A glycine sits one residue from the end of the target chain, leaving its backbone open at the edge of a site built from hydrophobic and charged helix faces. The target is a tetratricopeptide repeat-containing protein from Micromonospora haikouensis, possibly just one domain of it, and the binder is a nanobody. None of the binders was made or assayed, so all structures and binding effects here are predictions.

Target sequence: MYLNRTLRLVPTTKVRDRATYVIRRASAQAQLGEADHAASLLAEAIPLIREAPSERNLRRVVRARQRLPFTKIDPRARALDAQLATLGA

Starting nanobody: EVQLVESGGGLVQPGGSLRLSCAASGGISETSAVGWFRQAPGKEREFVAAILWGLRATAYADSVKGRFTISADNSKNTAYLQMNSLKPEDTAVYYCAKRSLFSPADWGQGTLVTVSS

The two are predicted to dock like this:
């Protein structure tokens, strides 16, 4: 179902379910070689994982991150990695 | 839960180096982080460094970047904190912690580092 940006339907979406959707999209984009889009989706997923922790979702984020061709010099990689290392903090 | 044992603390002169170890008594999940926190007398405990166990992603407090390095040896279930260019301001009890989003943190007993002439 499509959510309208200017109108709000009464969603049944939970934060964890939204995180799952975003992460699955990130994984698919990474597999297709769409690294920038995948990194953007992973960045969106991190605050959702903080709000609604799921070990399955966090494992998916780790695996999707591992597929990205960015080196640890890339600012996006460094930012994601620092957030991942401090999620429990 | 995991028991954590710190070692390697001691007295060192400014500019010196120490290596702290944090040995875990059980498996550490790839989604858990192991990190170091420190507490100086009269101050709040502060974050120092962390490493995400599976990915090896690292994070550092600004006050230690470039001087401290965190690493892990999965075969020994041990994290290390290499502390170089030590300053008197680094004097504190250093605590190892295993942190995750899915369980309360496990903390070690602490190891004292004193940087003094």
């Amino acid at each position: 179902m499509y959510l309208n940006r200017t109108l709000r339907l009464v969603p049944t979406t939970k934060v964890r379910d939204r995180a799952t959707y975003v992460i699955r999209r990130a994984s698919a984009q990474a597999q297709l070689g769409e690294a920038d889009h995948a990194a953007s989706l992973l960045a969106e997923a991190i605050p959702l994982i903080r709000e609604a922790p799921s070990e399955r979702n966090l494992r998916r984020v780790v695996r999707a991150r591992q597929r990205l061709p960015f080196t640890k010099i890339d600012p996006r990689a460094r930012a994601l990695d620092a957030q991942l290392a401090t999620l429990g903090a | 839960e995991v028991q954590l044992v710190e070692s390697g603390g001691g007295l060192v002169q400014p500019g010196g180096s120490l290596r702290l170890s944090c040995a875990a008594s059980g498996g550490i999940s790839e989604t858990s982080a192991v990190g170091w926190f420190r507490q100086a007398p009269g101050k709040e405990r502060e974050f120092v460094a962390a490493i995400l166990w599976g990915l090896r992603a690292t994070a550092y407090a600004d006050s230690v970047k470039g001087r401290f390095t965190i690493s892990a040896d999965n075969s020994k279930n041990t994290a290390y904190l290499q502390m170089n260019s030590l300053k008197p301001e680094d004097t504190a009890v250093y605590y190892c912690a295993k942190r995750s989003l899915f369980s309360p943190a496990d903390w070690g007993q602490g190891t004292l580092v004193t940087v003094s002439s």

Both chains are numbered sequentially, without an antibody numbering scheme. At the start, the nanobody's CDR1 lay along target Glu55, Leu58 and Arg59, CDR2 reached from Val62 to Leu84, and CDR3 spanned Ile49, Pro53 and that glycine, Gly88. Each mutant was built on and compared with the reference, the best design up to then. Mutated positions are always the binder's, and their partners are the target's.

The first mutant combined T31D, A57V and R99M. Thr31 in CDR1 had hydrogen-bonded to Glu55, Ala57 in CDR2 had rested on Asp81, and Arg99 in CDR3 had bonded to the Gly88 backbone. Predicted affinity fell sharply, and no reliable pose emerged. An aspartate beside Glu55 could be repelled, but no single mutation could be blamed.

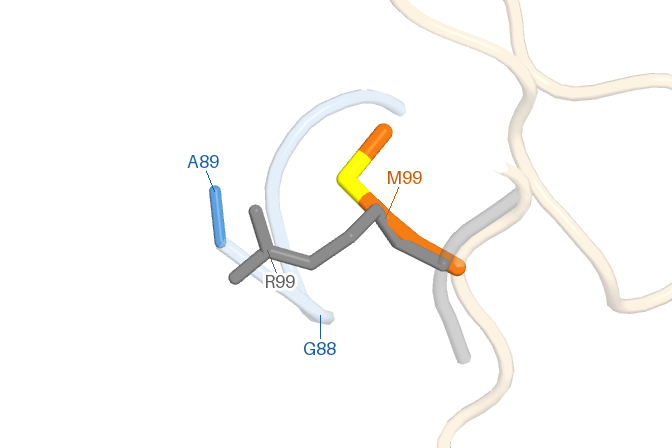
R99M near target Gly88 and Ala89, overlaid on the earlier pose, with the old side chain gray, the new one orange and target residues blue. These views use one predicted model apiece and draw its polar contacts as dashes; the description keeps to bonds found in a majority of the models.

L55F, S100T and L101F came next. Leu55 in CDR2 lay against Val62, Arg65 and Gln66, while in CDR3 Ser100 grazed Gly88 and Leu101 met Ile49, Pro53 and Leu87. This was a poorer predicted binder. Its placement was uncertain, so crowding by the aromatic rings remained a guess.

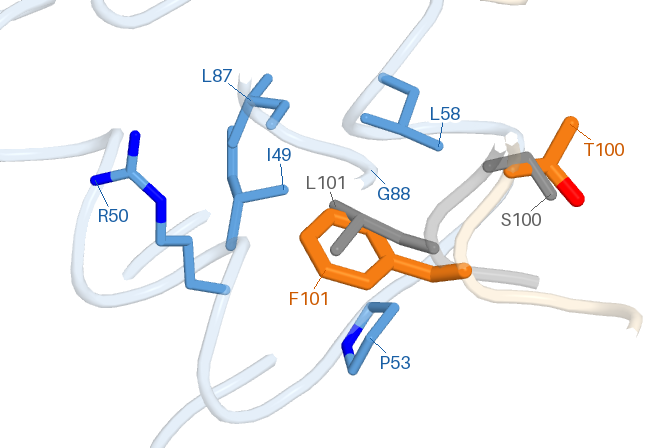
L101F and S100T near target Ile49, Pro53, Leu87 and Gly88.

L101A alone shortened that same CDR3 leucine, and predicted affinity was lower. The alanine only brushed Leu58 and Gly88, while binder Glu30 traded packing on Arg59 for a salt bridge to Arg63. In this background, the lost hydrophobic contact apparently went uncompensated.

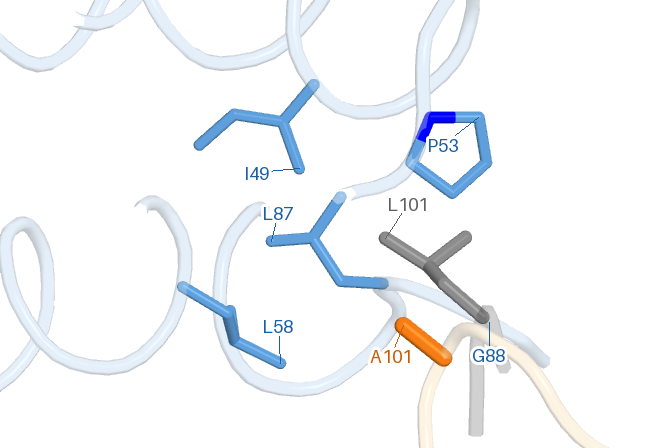
L101A among target Ile49, Pro53 and Leu87.

L52K, R99G and F102Y altered CDR2's contact with Leu84, the bond to Gly88, and CDR3's phenylalanine, which covered Pro53, Ser54, Glu55 and Leu58. The combination was predicted to be strongly deleterious. The complex could not be modelled with confidence, though a charged lysine would be an awkward partner for Leu84.

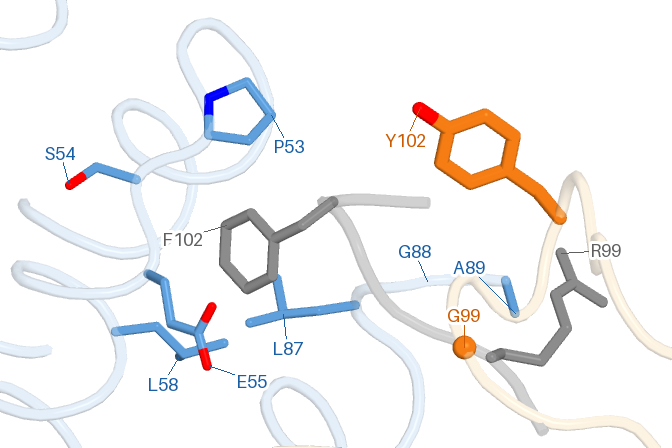
F102Y and R99G overlaid on the earlier pose, near target Pro53, Leu58 and Gly88.

T31I and A33T in CDR1 were then joined with L101A. Thr31 had touched Glu55 and Leu58, Ala33 had skimmed Ala85, and Leu101 had lain by Pro53. Predicted affinity rose, and this mutant became the reference. Ile31 gave up the hydrogen bond but extended to Arg59, Thr33 met Gly88 and Ala89, and Ala101 touched Glu55. Binder Glu30 paired with Arg63, and the backbone of binder Gly54 bonded to Gln66. Since L101A alone had hurt, the CDR1 mutations probably changed how the loops settled.

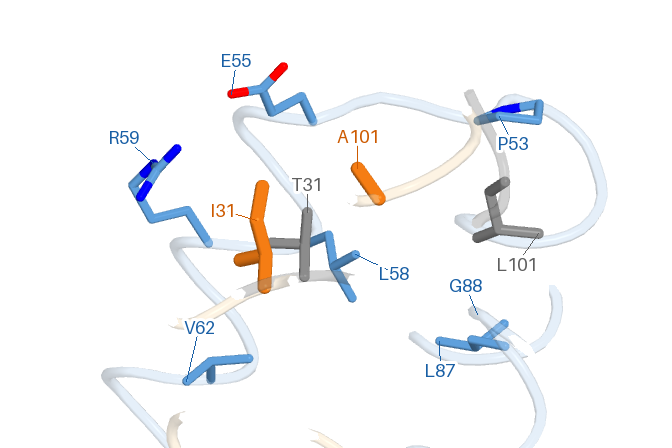
T31I and L101A near target Glu55, Leu58, Arg59 and Gly88.

L55M put a flexible chain in place of the leucine on Val62, Arg65 and Gln66. Predicted affinity was much lower. Methionine kept those partners and added Leu84, so the contacts did not explain the loss; leucine's branched shape may matter.

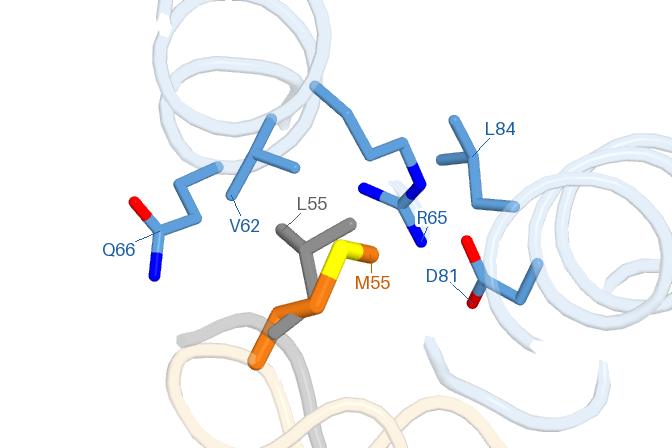
L55M among target Val62, Arg65, Gln66 and Leu84.

I31L, L52I and F102M exchanged hydrophobic residues across the three loops. Ile31 had touched Glu55, Leu58 and Arg59, Leu52 had touched Leu84, and Phe102 now covered Ile49, Pro53, Ser54 and Leu58. The result was a far poorer predicted binder with no dependable pose, suggesting that hydrophobicity alone was insufficient.

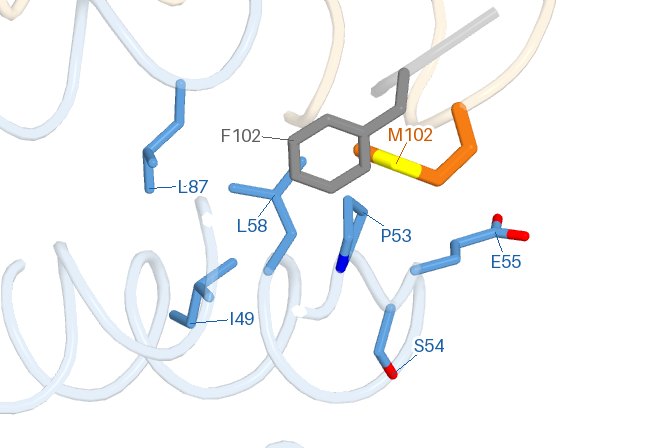
F102M near target Ile49, Pro53 and Leu58.

A101G removed the methyl group resting on Glu55. It was predicted to be beneficial and was carried forward. Glycine made only glancing contact with Glu55, Leu58 and Gly88, and binder Glu30 regained its packing on Arg59. Extra room or backbone freedom may have let CDR3 seat more comfortably.

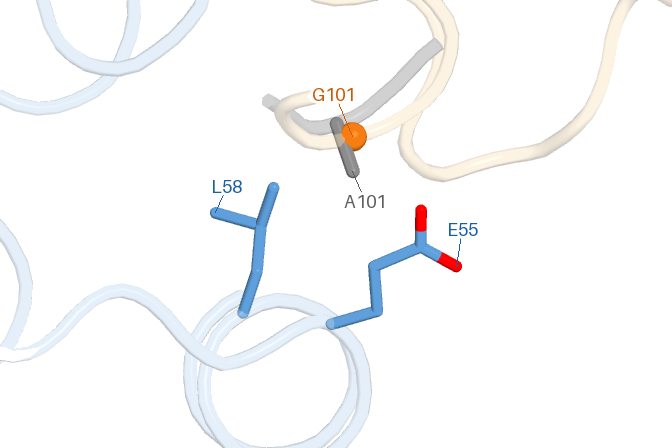
A101G beside target Glu55 and Leu58.

L52I, now alone, moved the branch point of the side chain touching Leu84. Predicted affinity dropped steeply. Isoleucine still met Leu84 and added Ala85, and binder Arg99 gained a bond to the Ala89 backbone. Nothing there accounted for the drop, though branching next to the backbone might strain CDR2.

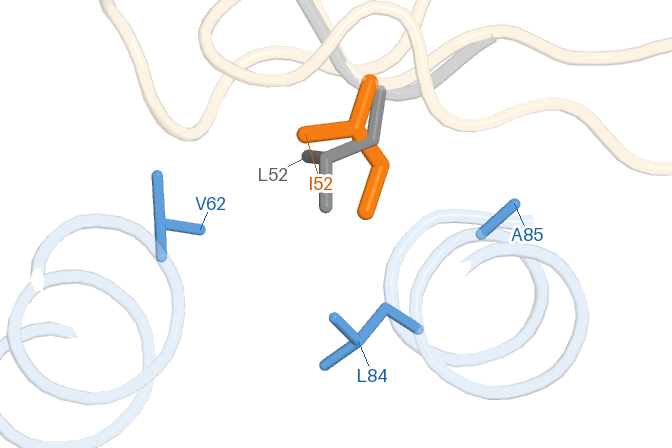
L52I near target Val62, Leu84 and Ala85.

I31F, L52W and R99N changed the isoleucine on Glu55, Leu58 and Arg59, the leucine on Leu84, and an arginine by then only loosely near Gly88. Together they were predicted to be highly deleterious. No trustworthy pose was found; the larger rings may not have fitted against the helices.

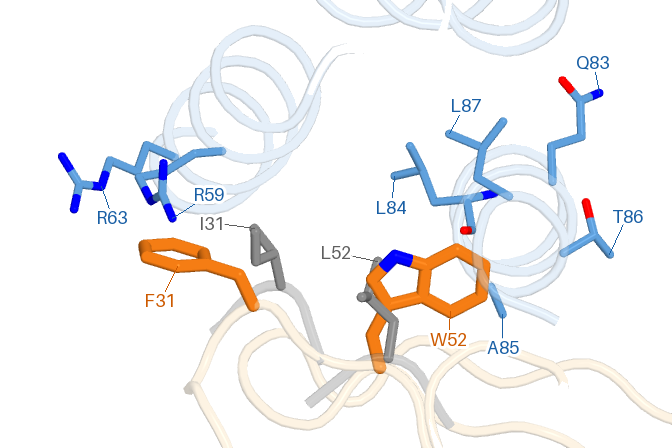
I31F and L52W overlaid on the earlier pose, near target Arg59, Arg63 and Leu84.

F102W enlarged the ring lying on Ile49, Pro53, Ser54 and Leu58. Predicted affinity fell. Tryptophan retained these partners, added Glu55 and hydrogen-bonded to the Leu87 backbone, so the contacts offered no explanation. Perhaps its bulk cost more than the bond repaid.

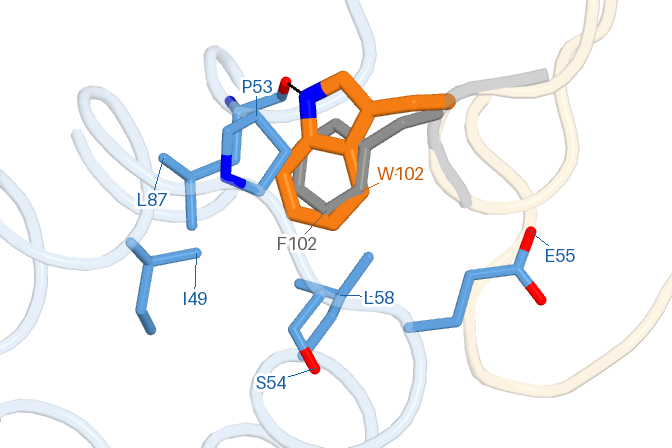
F102W among target Ile49, Pro53, Leu58 and Leu87.

G101L restored the original leucine where glycine had grazed Glu55, Leu58 and Gly88. This made a much poorer predicted binder. Leucine reached Pro53, Leu87 and Gly88, but binder Phe102 lost Ile49, Thr33 lost Gly88 and Glu30 lost its packing on Arg59. The side chain that had helped the starting design now seemed to displace its neighbours.

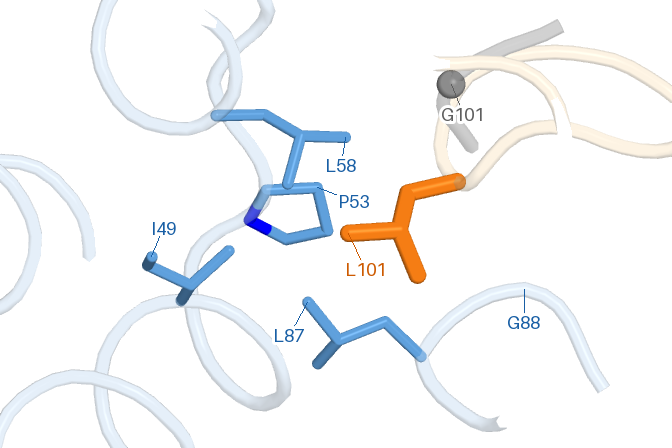
G101L near target Pro53, Leu87 and Gly88, with the old binder overlaid on the new pose.

L52V, G54I and R56Y all lay in CDR2, where Leu52 touched Leu84, the Gly54 backbone bonded to Gln66, and Arg56 skirted Lys72. Predicted affinity was far lower. Valine met Leu84 and Ala85, tyrosine stayed peripheral, and Ile54 lacked the bond to Gln66. That loss may have contributed, as may valine's branching, which resembles that of Ile52.

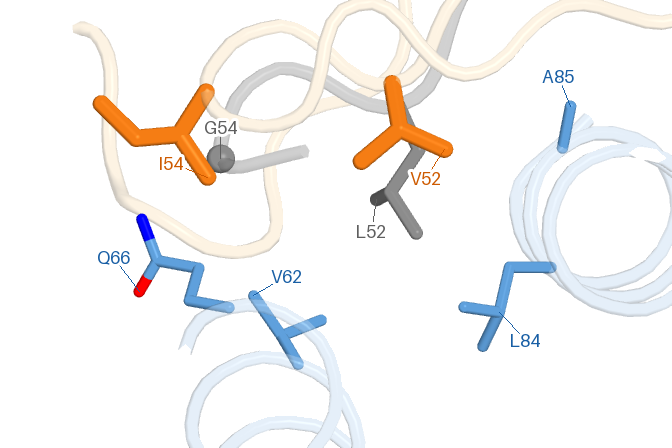
L52V and G54I near target Val62, Gln66, Leu84 and Ala85.

L55R brought a positive charge to the position contacting Val62, Arg65 and Gln66. It was predicted to be severely deleterious. The arginine lost Val62 and sat close to target Arg65, so repulsion probably compounded the loss of leucine's fit.

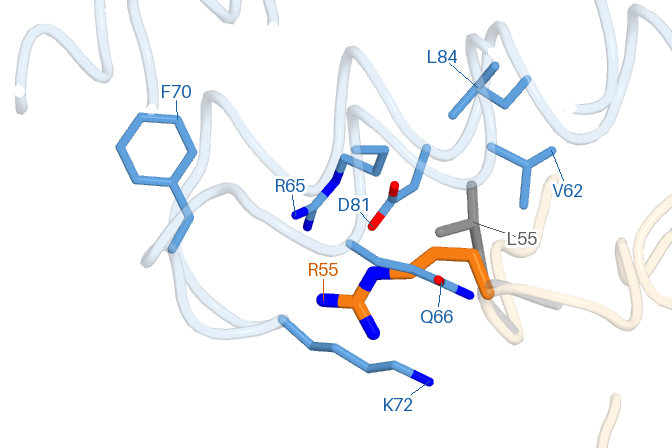
L55R near target Val62, Arg65 and Gln66.

A105F placed a ring at a CDR3 position that had no steady contact with the target. Predicted affinity was higher, and the mutant became the reference. Phe105 lay against the terminal Ala89. Binder Leu55 gained Leu84, Ala59 gained Ala85 and Arg99 closed on Gly88, although Glu30 lost its packing on Arg59. Covering unused surface may have steadied this side of the interface.

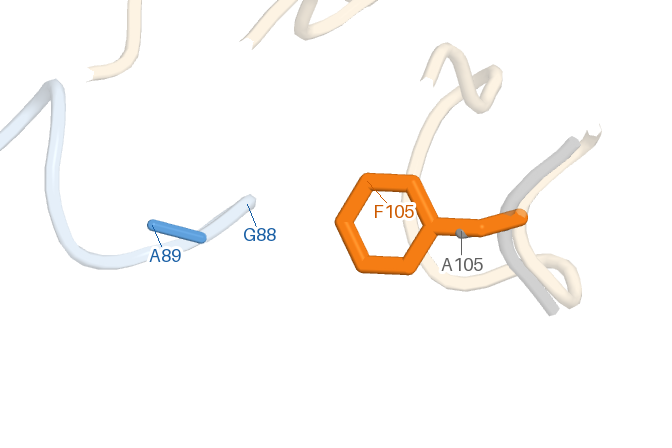
A105F beside target Gly88 and Ala89.

I31T returned threonine to the position on Glu55, Leu58 and Arg59. The mutation was predicted to be neutral, and isoleucine stayed. Threonine kept those partners and recovered the hydrogen bond to Glu55, suggesting that polar and nonpolar contact served about equally here.

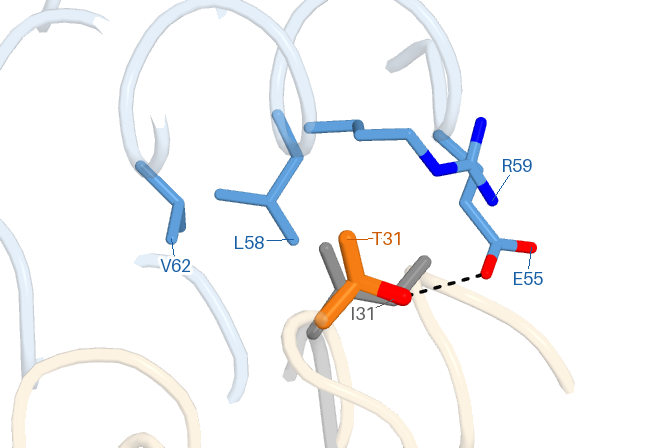
I31T near target Glu55, Leu58 and Arg59.

L55Y replaced the leucine that now touched Val62, Arg65, Gln66 and Leu84, with its backbone bonded to Lys72. Predicted affinity fell a long way. Tyrosine hydrogen-bonded to Arg65 and reached Lys72 and Asp81, but left Val62 and Leu84. Its polar contacts apparently could not replace leucine's fit between the helices.

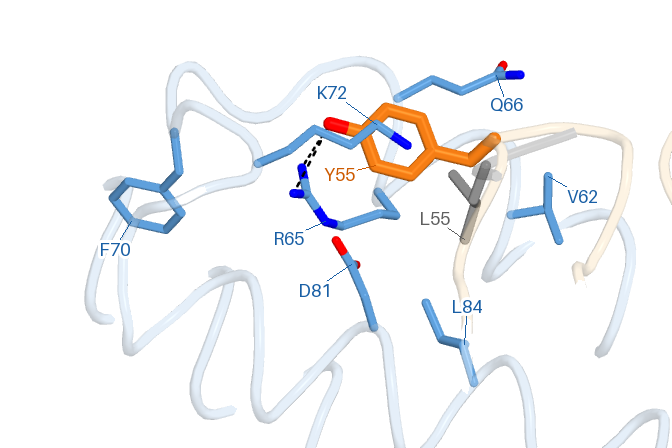
L55Y among target Val62, Arg65, Asp81 and Leu84.

T58S trimmed a CDR2 residue only lightly touching Asp81, Ala82 and Ala85. Predicted affinity was essentially unchanged, and the reference stood. Serine remained equally peripheral, so the methyl group probably contributed little, though binder Arg99 lost its packing on Gly88.

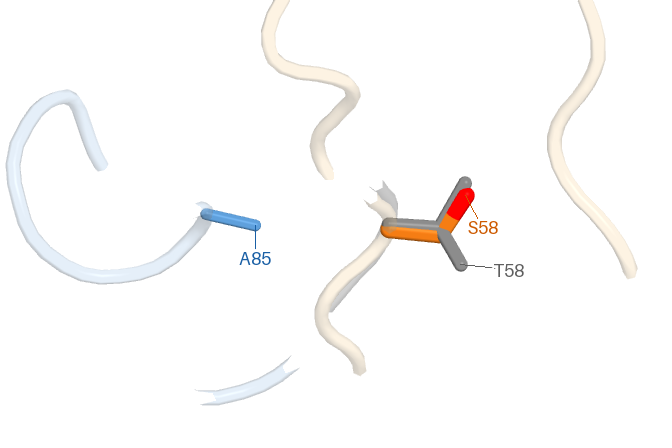
T58S beside target Ala85.

The best design overall carried T31I, A33T, L101G and A105F. It was a far better predicted binder than the start, with a confidently modelled interface.

Final nanobody: EVQLVESGGGLVQPGGSLRLSCAASGGISEISTVGWFRQAPGKEREFVAAILWGLRATAYADSVKGRFTISADNSKNTAYLQMNSLKPEDTAVYYCAKRSGFSPFDWGQGTLVTVSS

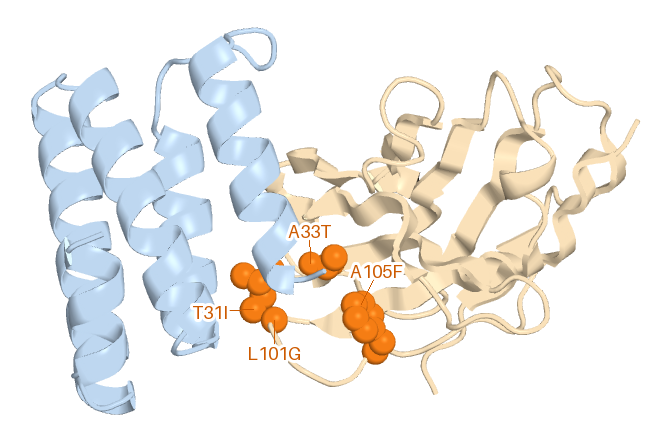
The whole final complex, with the target pale blue, the binder pale orange and side chains that differ from the start as orange spheres.

For this target, the predictions favored closely fitted hydrophobic side chains. Binder position 55 needed leucine against target Val62, Arg65, Gln66 and Leu84, and position 52 preferred leucine on Leu84. Phenylalanine suited position 102, over Ile49, Pro53 and Leu58, and position 105, on Ala89. Position 101 did best as glycine once CDR1 carried Ile31 and Thr33. Position 31 accepted isoleucine or threonine, and position 58 threonine or serine.

Polar contacts framed this core in the final model, although their individual worth was never isolated: binder Glu30 paired with Arg59 and Arg63, Arg99 bonded to the Gly88 backbone, and the backbone at positions 54 and 55 bonded to Gln66 and Lys72. The predictions argued against positive charge near target Arg65, methionine or tyrosine at binder position 55, isoleucine at 52, tryptophan at 102, and restoring bulk at 101. Added contacts or hydrogen bonds often came with lower predicted affinity when they replaced a side chain that already fitted.